Student: What chemical problem does this site on the ester cyclase from Nitrososphaera sp. pose for a binder?

Tutor: It mixes oily side chains, including several methionines and a tryptophan, with charged ones. A binder has to cover the oily surface without burying an unpaired charge. All the structures and binding effects here are computed estimates that only experiment could confirm.

Student: The target sequence is: MSSQFGPAVKRAIDAFNNPADRTGYFGLYDQNVVLHGFPAGLPPGIEGLKAFYAGLWKAFPDCRLELSNVVTQGDRVATMYTFRATHRGEFMGVPATGRRVEVTGMTILRFVGDRCVERWDVADMLSLMQQIGPK

The starting design, a 94-residue minibinder, is: MEEIEIAGHPLKILKIKKEKTKDYKIAKITFYDTEIKLEFIVKGMLYKNNGKTYFWAYFLFPEIDEKSIDFIIELSEELGKKFKKLIKSIIKED

How do they meet?

Tutor: The binder's helix lies against target strands carrying Ala78, Met106, Ile108 and Trp120, while its sheet meets the target helix bearing Met125 and Leu126. Binder Asp70 forms a salt bridge with target Arg76, and binder Lys43 with target Asp124. Each trial mutates the running best and is compared with it.

Student: True or false: Phe59→Leu, in the binder's sheet, would boost affinity.

Tutor: False; predicted affinity goes down. Phe59 only grazes target Val122, yet with leucine the binder has no reliable placement. The ring may support the binder's own structure, though that slight contact cannot tell us.

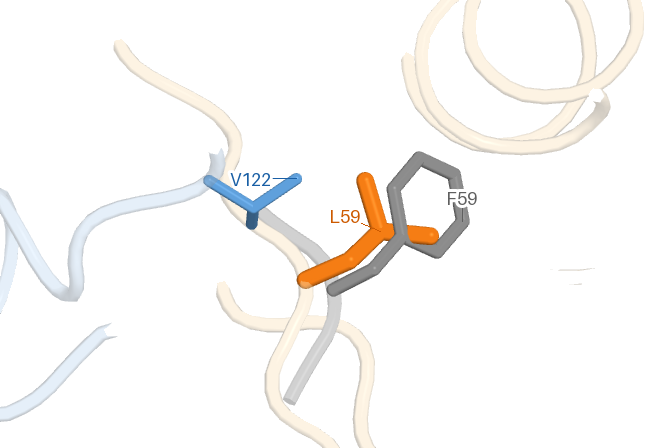
Phe59→Leu beside target Val122, with the old side chain gray, the new one orange and target residues blue. Each close-up shows one of several predicted models, with close polar atoms joined by dashes; the text goes by what most predictions agree on, which may be fewer bonds.

Student: Predict the consequence of Ile26→Val in the sheet, together with Ile72→Asp in the helix.

Tutor: Probably far weaker engagement. Ile26 rests on target Leu126, and Ile72 on target Met106 and Ile108; after the mutations, no convincing complex emerges. Burying aspartate's charge against oily residues is a plausible cause, but the shorter valine could contribute too.

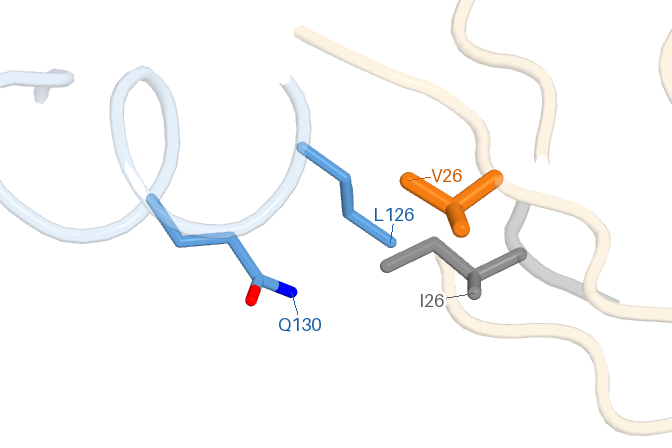
Ile26→Val with target Leu126 and Gln130.

Student: Rate Asn49→Tyr in the sheet plus Ser76→Met in the helix.

Tutor: Neutral for binding, most likely. Asn49 has no lasting contact, whereas tyrosine hydrogen-bonds to the backbone of target Gly93. Ser76 skims target His36 and Trp120, whereas methionine settles against Met106, Trp120 and Val122. However, binder Glu66 and Ile69 let go of target Gln73, which may offset the gains. Neither mutation is kept.

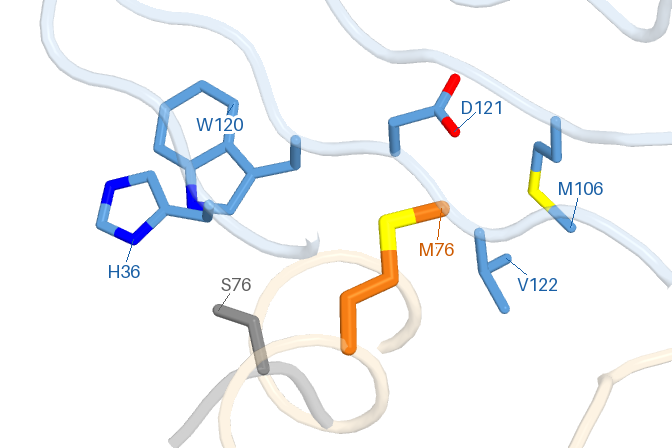
Ser76→Met among target His36, Met106, Trp120 and Val122.

Student: In which direction does Glu77→Asp, in the helix, push binding?

Tutor: Nowhere; in the prediction it stays put. The charge is preserved, and neither side chain holds a steady target contact here. Binder Trp56 picks up target Met92, but the starting design remains the running best.

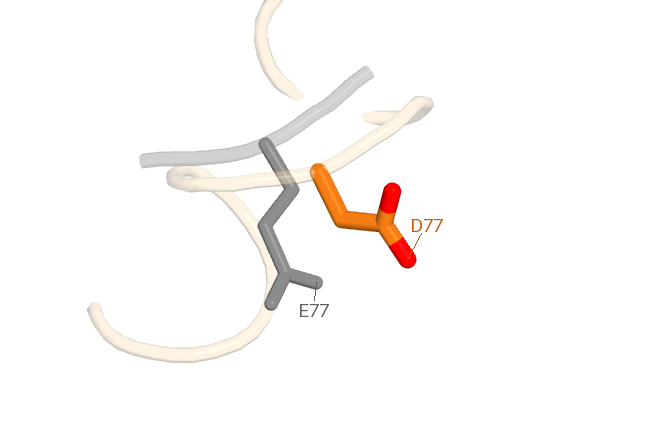
Glu77→Asp, with no target residue near enough to draw.

Student: If Ser76→Met were made alone, would you call the result a stronger or weaker binder?

Tutor: Neither; it is predicted to be comparable. Methionine again reaches target Met106, Trp120 and Val122. The Gln73 contacts again disappear, and binder Ile64 leaves target Thr79. The helix seems to trade contacts at one end for contacts further along, and serine stays.

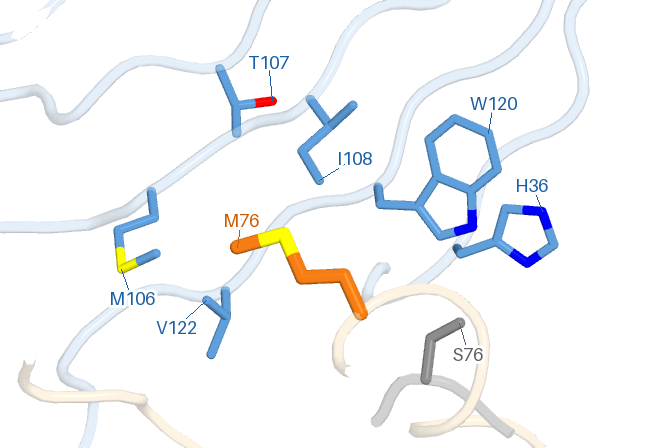
Ser76→Met with target Met106, Ile108, Trp120 and Val122.

Student: True or false: Asp23→Asn in a loop, with Tyr58→Ser in the sheet, would boost affinity.

Tutor: True, computed affinity goes up, and this becomes the running best. Tyr58 leans on target Met125 and Leu126; the small serine instead sits against Asp124 and hydrogen-bonds to the backbone of Met125 and Leu126. Asp23 has no regular partner, and asparagine just brushes target Pro134. Binder Glu77 also gains a hydrogen bond to target Trp120. Removing the ring may let the binder sit closer, but the two mutations share the credit.

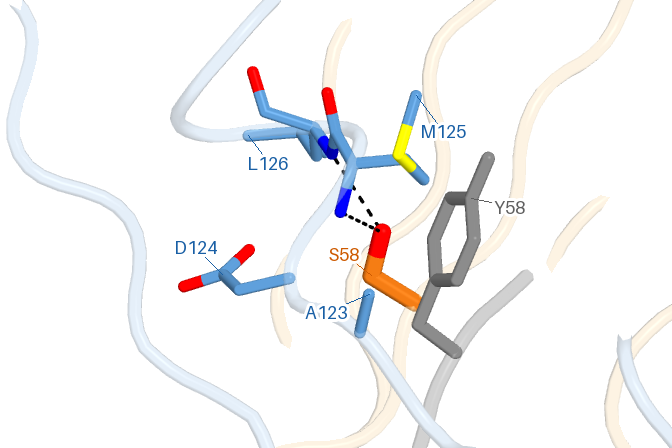
Tyr58→Ser beside target Asp124, Met125 and Leu126.

Student: Predict the consequence of Ile69→Tyr, in the helix, for target engagement.

Tutor: Probably weaker engagement. Tyrosine touches the same target residues as isoleucine: Gln73, Ala78 and Ile108. But binder Asp70 and Ile73 both lose target Arg76, salt bridge included, and binder Ile64 loses Ala78. The bulky ring may wedge its neighbours away.

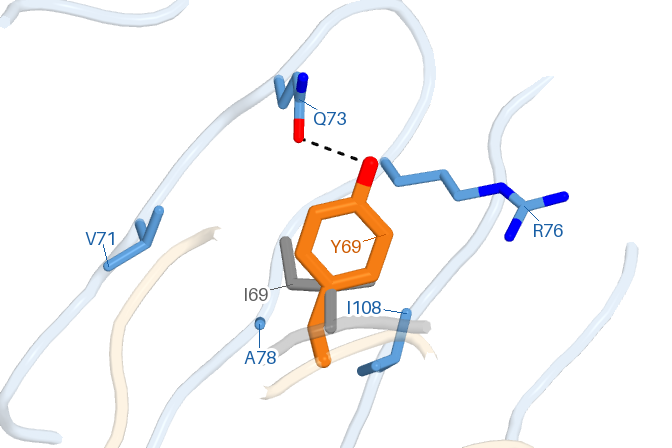
Ile69→Tyr with target Gln73, Arg76, Ala78 and Ile108.

Student: Rate Ser76→Met on the design that now carries Asn23 and Ser58.

Tutor: Beneficial for binding, most likely, and it is carried forward. Serine touches only target Trp120, while methionine spans Met106, Ile108, Trp120 and Val122. Binder Phe59 gains Met106, although Ser58 gives up some contacts. The same mutation was neutral earlier, so its value depends on the surrounding design; perhaps the helix now sits where the longer side chain fits.

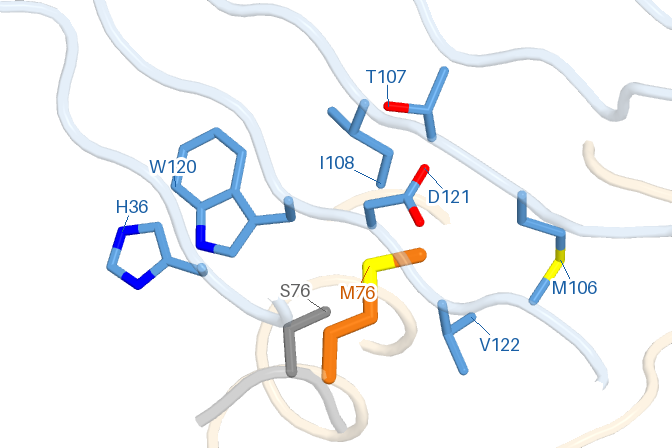
Ser76→Met amid target Met106, Ile108, Trp120 and Val122.

Student: In which direction does Phe59→Lys push binding?

Tutor: Downward, by prediction. Phenylalanine now lies against target Met106 and Val122, whereas lysine scarcely reaches Val122. Binder Ile26, Tyr47 and Trp56 also lose contacts with the target helix. Since uncharged leucine fared worse too, the ring's size and shape probably matter, beyond any cost of the charge.

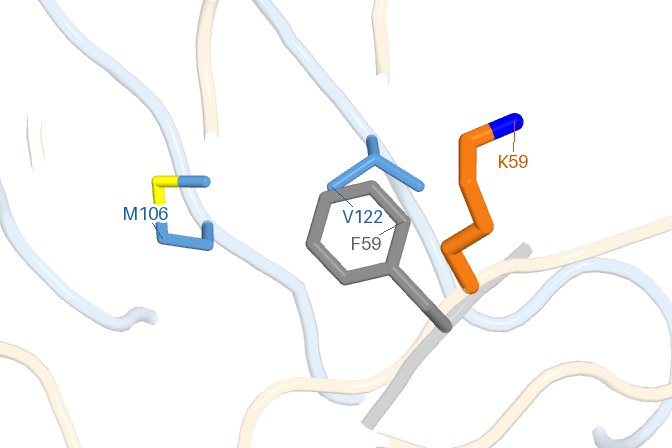
Phe59→Lys near target Met106 and Val122.

Student: If Tyr54→Arg in the sheet and Ile64→Leu in a loop were made, would the binder be stronger or weaker?

Tutor: Neither; modelled binding is comparable, and the pair is dropped. Position 54 has no steady contact with either side chain. Leucine covers target Ala78, Thr79, Met80 and Met106 as isoleucine does, though without the backbone hydrogen bond to Asn69. That patch appears to accept either isomer.

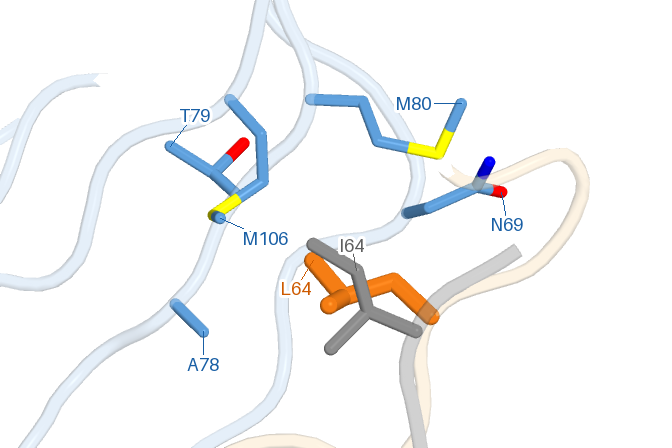
Ile64→Leu with target Asn69, Ala78, Thr79, Met80 and Met106.

Student: True or false: Trp56→Leu, in the sheet, would boost affinity.

Tutor: True, expected affinity goes up, giving a new running best. Tryptophan touches target Met92, Met125 and Met129, while leucine keeps only Met92. Binder Ser58, though, gains a hydrogen bond to target Asp124. A smaller hydrophobic side chain may let the sheet seat better, even while touching less itself.

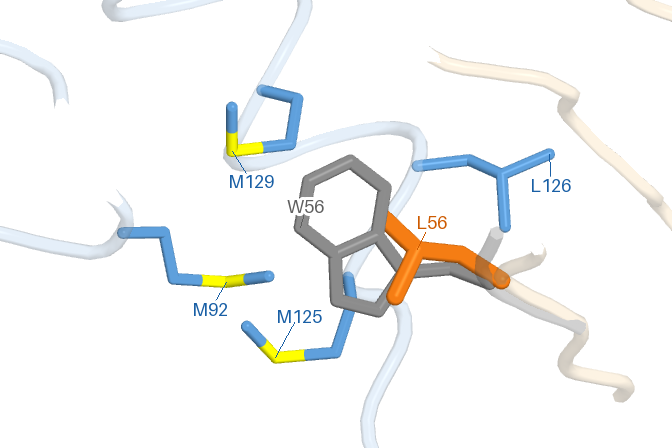
Trp56→Leu among target Met92, Met125, Leu126 and Met129.

Student: Predict the consequence of Lys85→Pro, late in the helix.

Tutor: Probably no change in engagement, so lysine stays. Neither residue makes steady contact with the target. Binder Leu56 gains target Leu126 and Met129, while Ser58 loses its bond to Asp124. Proline often disrupts helices, but this position may be too remote from the interface to matter.

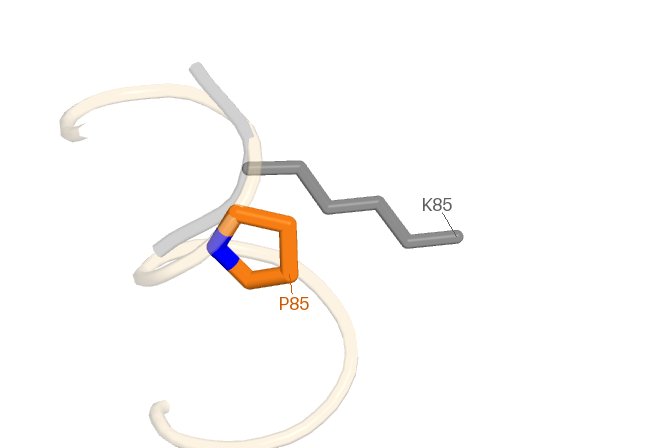
Lys85→Pro, with no target residue close enough to show.

Student: Rate Ile69→Tyr on the present running best.

Tutor: Very harmful to binding, most likely. Isoleucine nestles among target Val71, Arg76, Ala78 and Ile108. Tyrosine keeps Val71 and Ala78 and adds Gln73, but loses Arg76 and Ile108. Binder Asp70 again loses its salt bridge, which strengthens the inference that the ring is too large here.

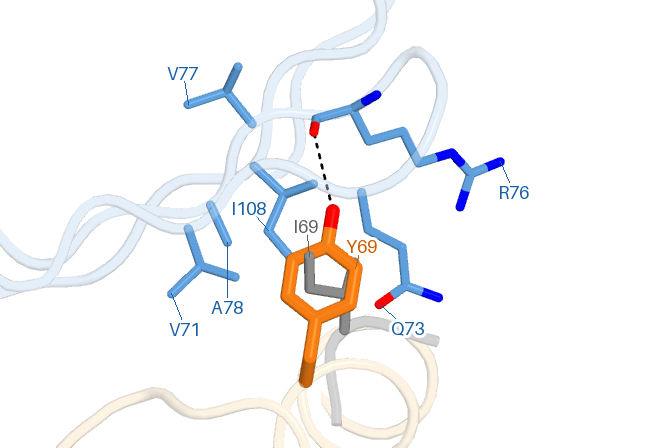
Ile69→Tyr with target Val71, Gln73, Arg76, Ala78 and Ile108.

Student: In which direction does Met76→Ile push binding?

Tutor: Nowhere; the estimate stays put. Isoleucine keeps target Trp120 and Val122, exchanging Met106 and Ile108 for His36 and Asp121. This spot seems to accommodate different hydrophobic shapes. Methionine stays.

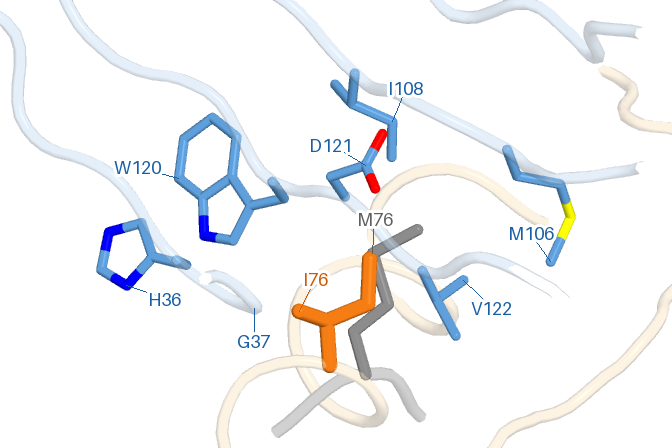
Met76→Ile with target His36, Met106, Ile108, Trp120, Asp121 and Val122.

Student: If Tyr24→Gly were made in the sheet, would you call the result stronger or weaker?

Tutor: Stronger, as predicted, and it is kept. Tyrosine only grazes target Gln130, and glycine has no steady contact. Elsewhere, binder Asn49 gains a hydrogen bond to the backbone of target Met92, Tyr54 meets that methionine, and Leu56 moves from it to Met125. Losing the ring may let the sheet shift, though position 24's own contacts don't explain the gain.

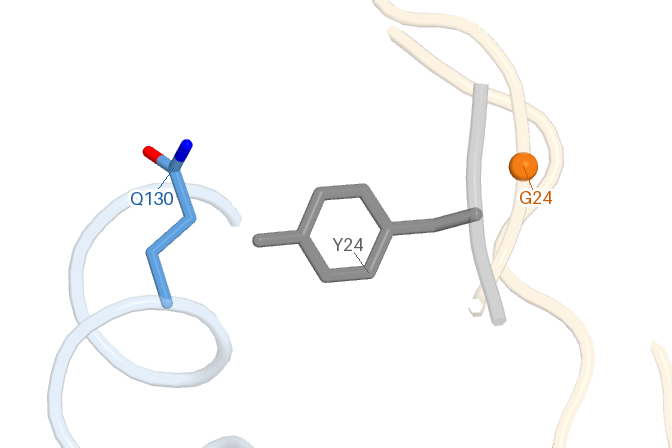
Tyr24→Gly near target Gln130.

Student: True or false: Lys22→Ser in a loop, with Glu66→Gln in the helix, would boost affinity.

Tutor: False; predicted affinity stays level. Lys22 rests on target Pro134, which serine hardly reaches. Glu66 skims target Val71, Thr72 and Gln73, while glutamine settles on Val71. Binder Asn49 loses its bond to Met92. Neither charge looks essential, and neither mutation is kept.

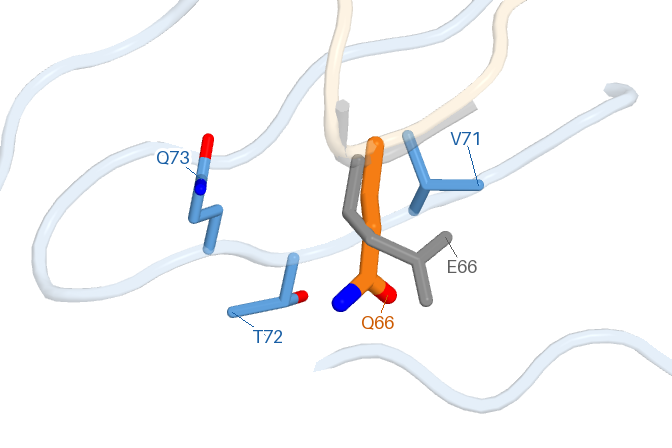
Glu66→Gln beside target Val71, Thr72 and Gln73.

Student: Predict the consequence of Gly44→Ala, in the sheet.

Tutor: Probably much weaker engagement. Both residues make only glancing contact with target Leu126, yet binder Ile64 loses Asn69, Ala78 and Thr79, across the interface. The local contact doesn't explain this. The added methyl may crowd the binder's own fold and displace that loop.

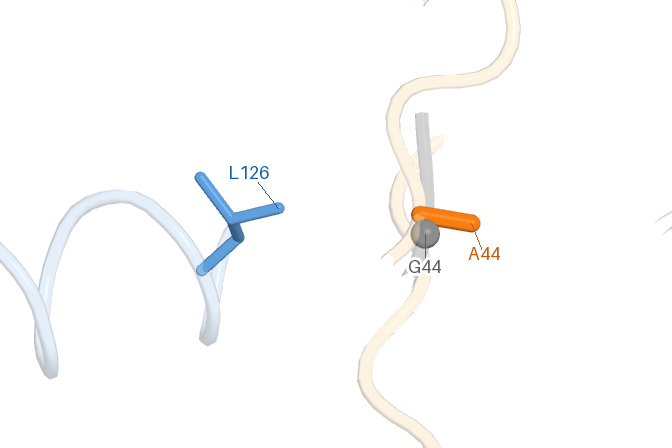
Gly44→Ala near target Leu126.

Student: Rate Asn49→Tyr together with Glu63→Lys, in a loop.

Tutor: Neutral for binding, most likely. Asn49 now hydrogen-bonds to the backbone of target Met92 and Gly93; tyrosine instead lies against Gly93 and Val94, perhaps an even exchange. Position 63 only brushes target Asn69 and Met80 with either charge. The running best is unchanged.

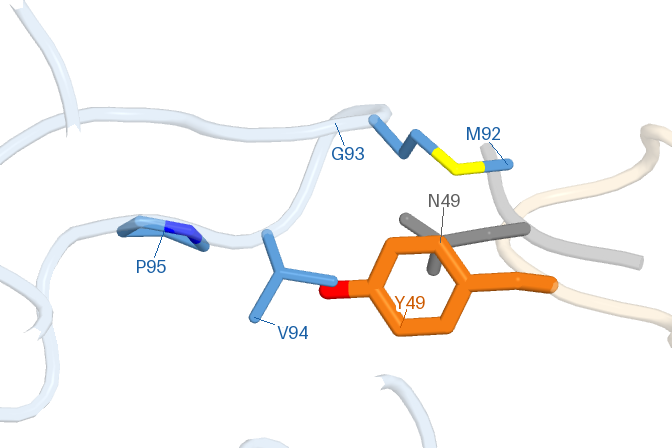
Asn49→Tyr with target Met92, Gly93, Val94 and Pro95.

Student: Which design comes out best overall?

Tutor: The one carrying Asp23→Asn, Tyr24→Gly, Trp56→Leu, Tyr58→Ser and Ser76→Met. It is predicted to bind far better than the start, with a confidently modelled interface.

Its sequence is: MEEIEIAGHPLKILKIKKEKTKNGKIAKITFYDTEIKLEFIVKGMLYKNNGKTYFLASFLFPEIDEKSIDFIIELMEELGKKFKKLIKSIIKED

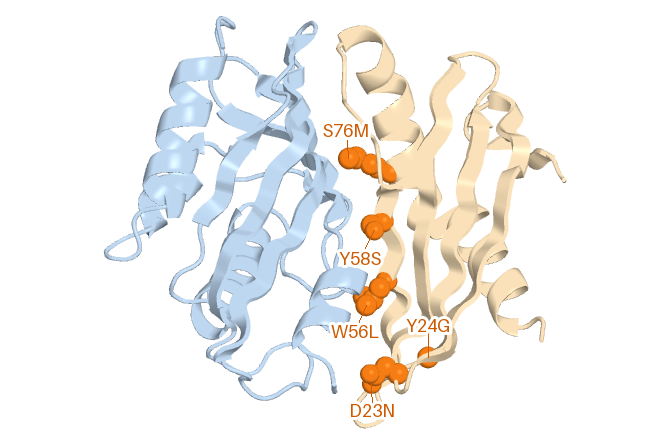
The whole final complex, with the target pale blue, the binder pale orange and side chains that differ from the start as orange spheres.

Student: So what does this target want from a binder?

Tutor: The predictions favor hydrophobic side chains of the right size over the target's strands: isoleucine or leucine at binder position 64, Ile69, Ile72 and Ile73 around target Ile108, and Phe59 against target Met106 and Val122. At position 76, methionine or isoleucine suits target Trp120, though methionine's advantage over serine appears only with Asn23 and Ser58 present.

Near the target helix, they favor less bulk: Gly24, Leu56 and Ser58, with binder Ile26 and Met45 covering target Leu126. Polar partners complete the interface: binder Asp70 with target Arg76, Lys43 and Ser58 with Asp124, Glu77 with Trp120, and Asn49 with the backbone of Met92 and Gly93.

They argue against tyrosine at 69, leucine or lysine at 59, and even alanine in place of Gly44. A charge at 72 is also suspect, although it appears only alongside another mutation.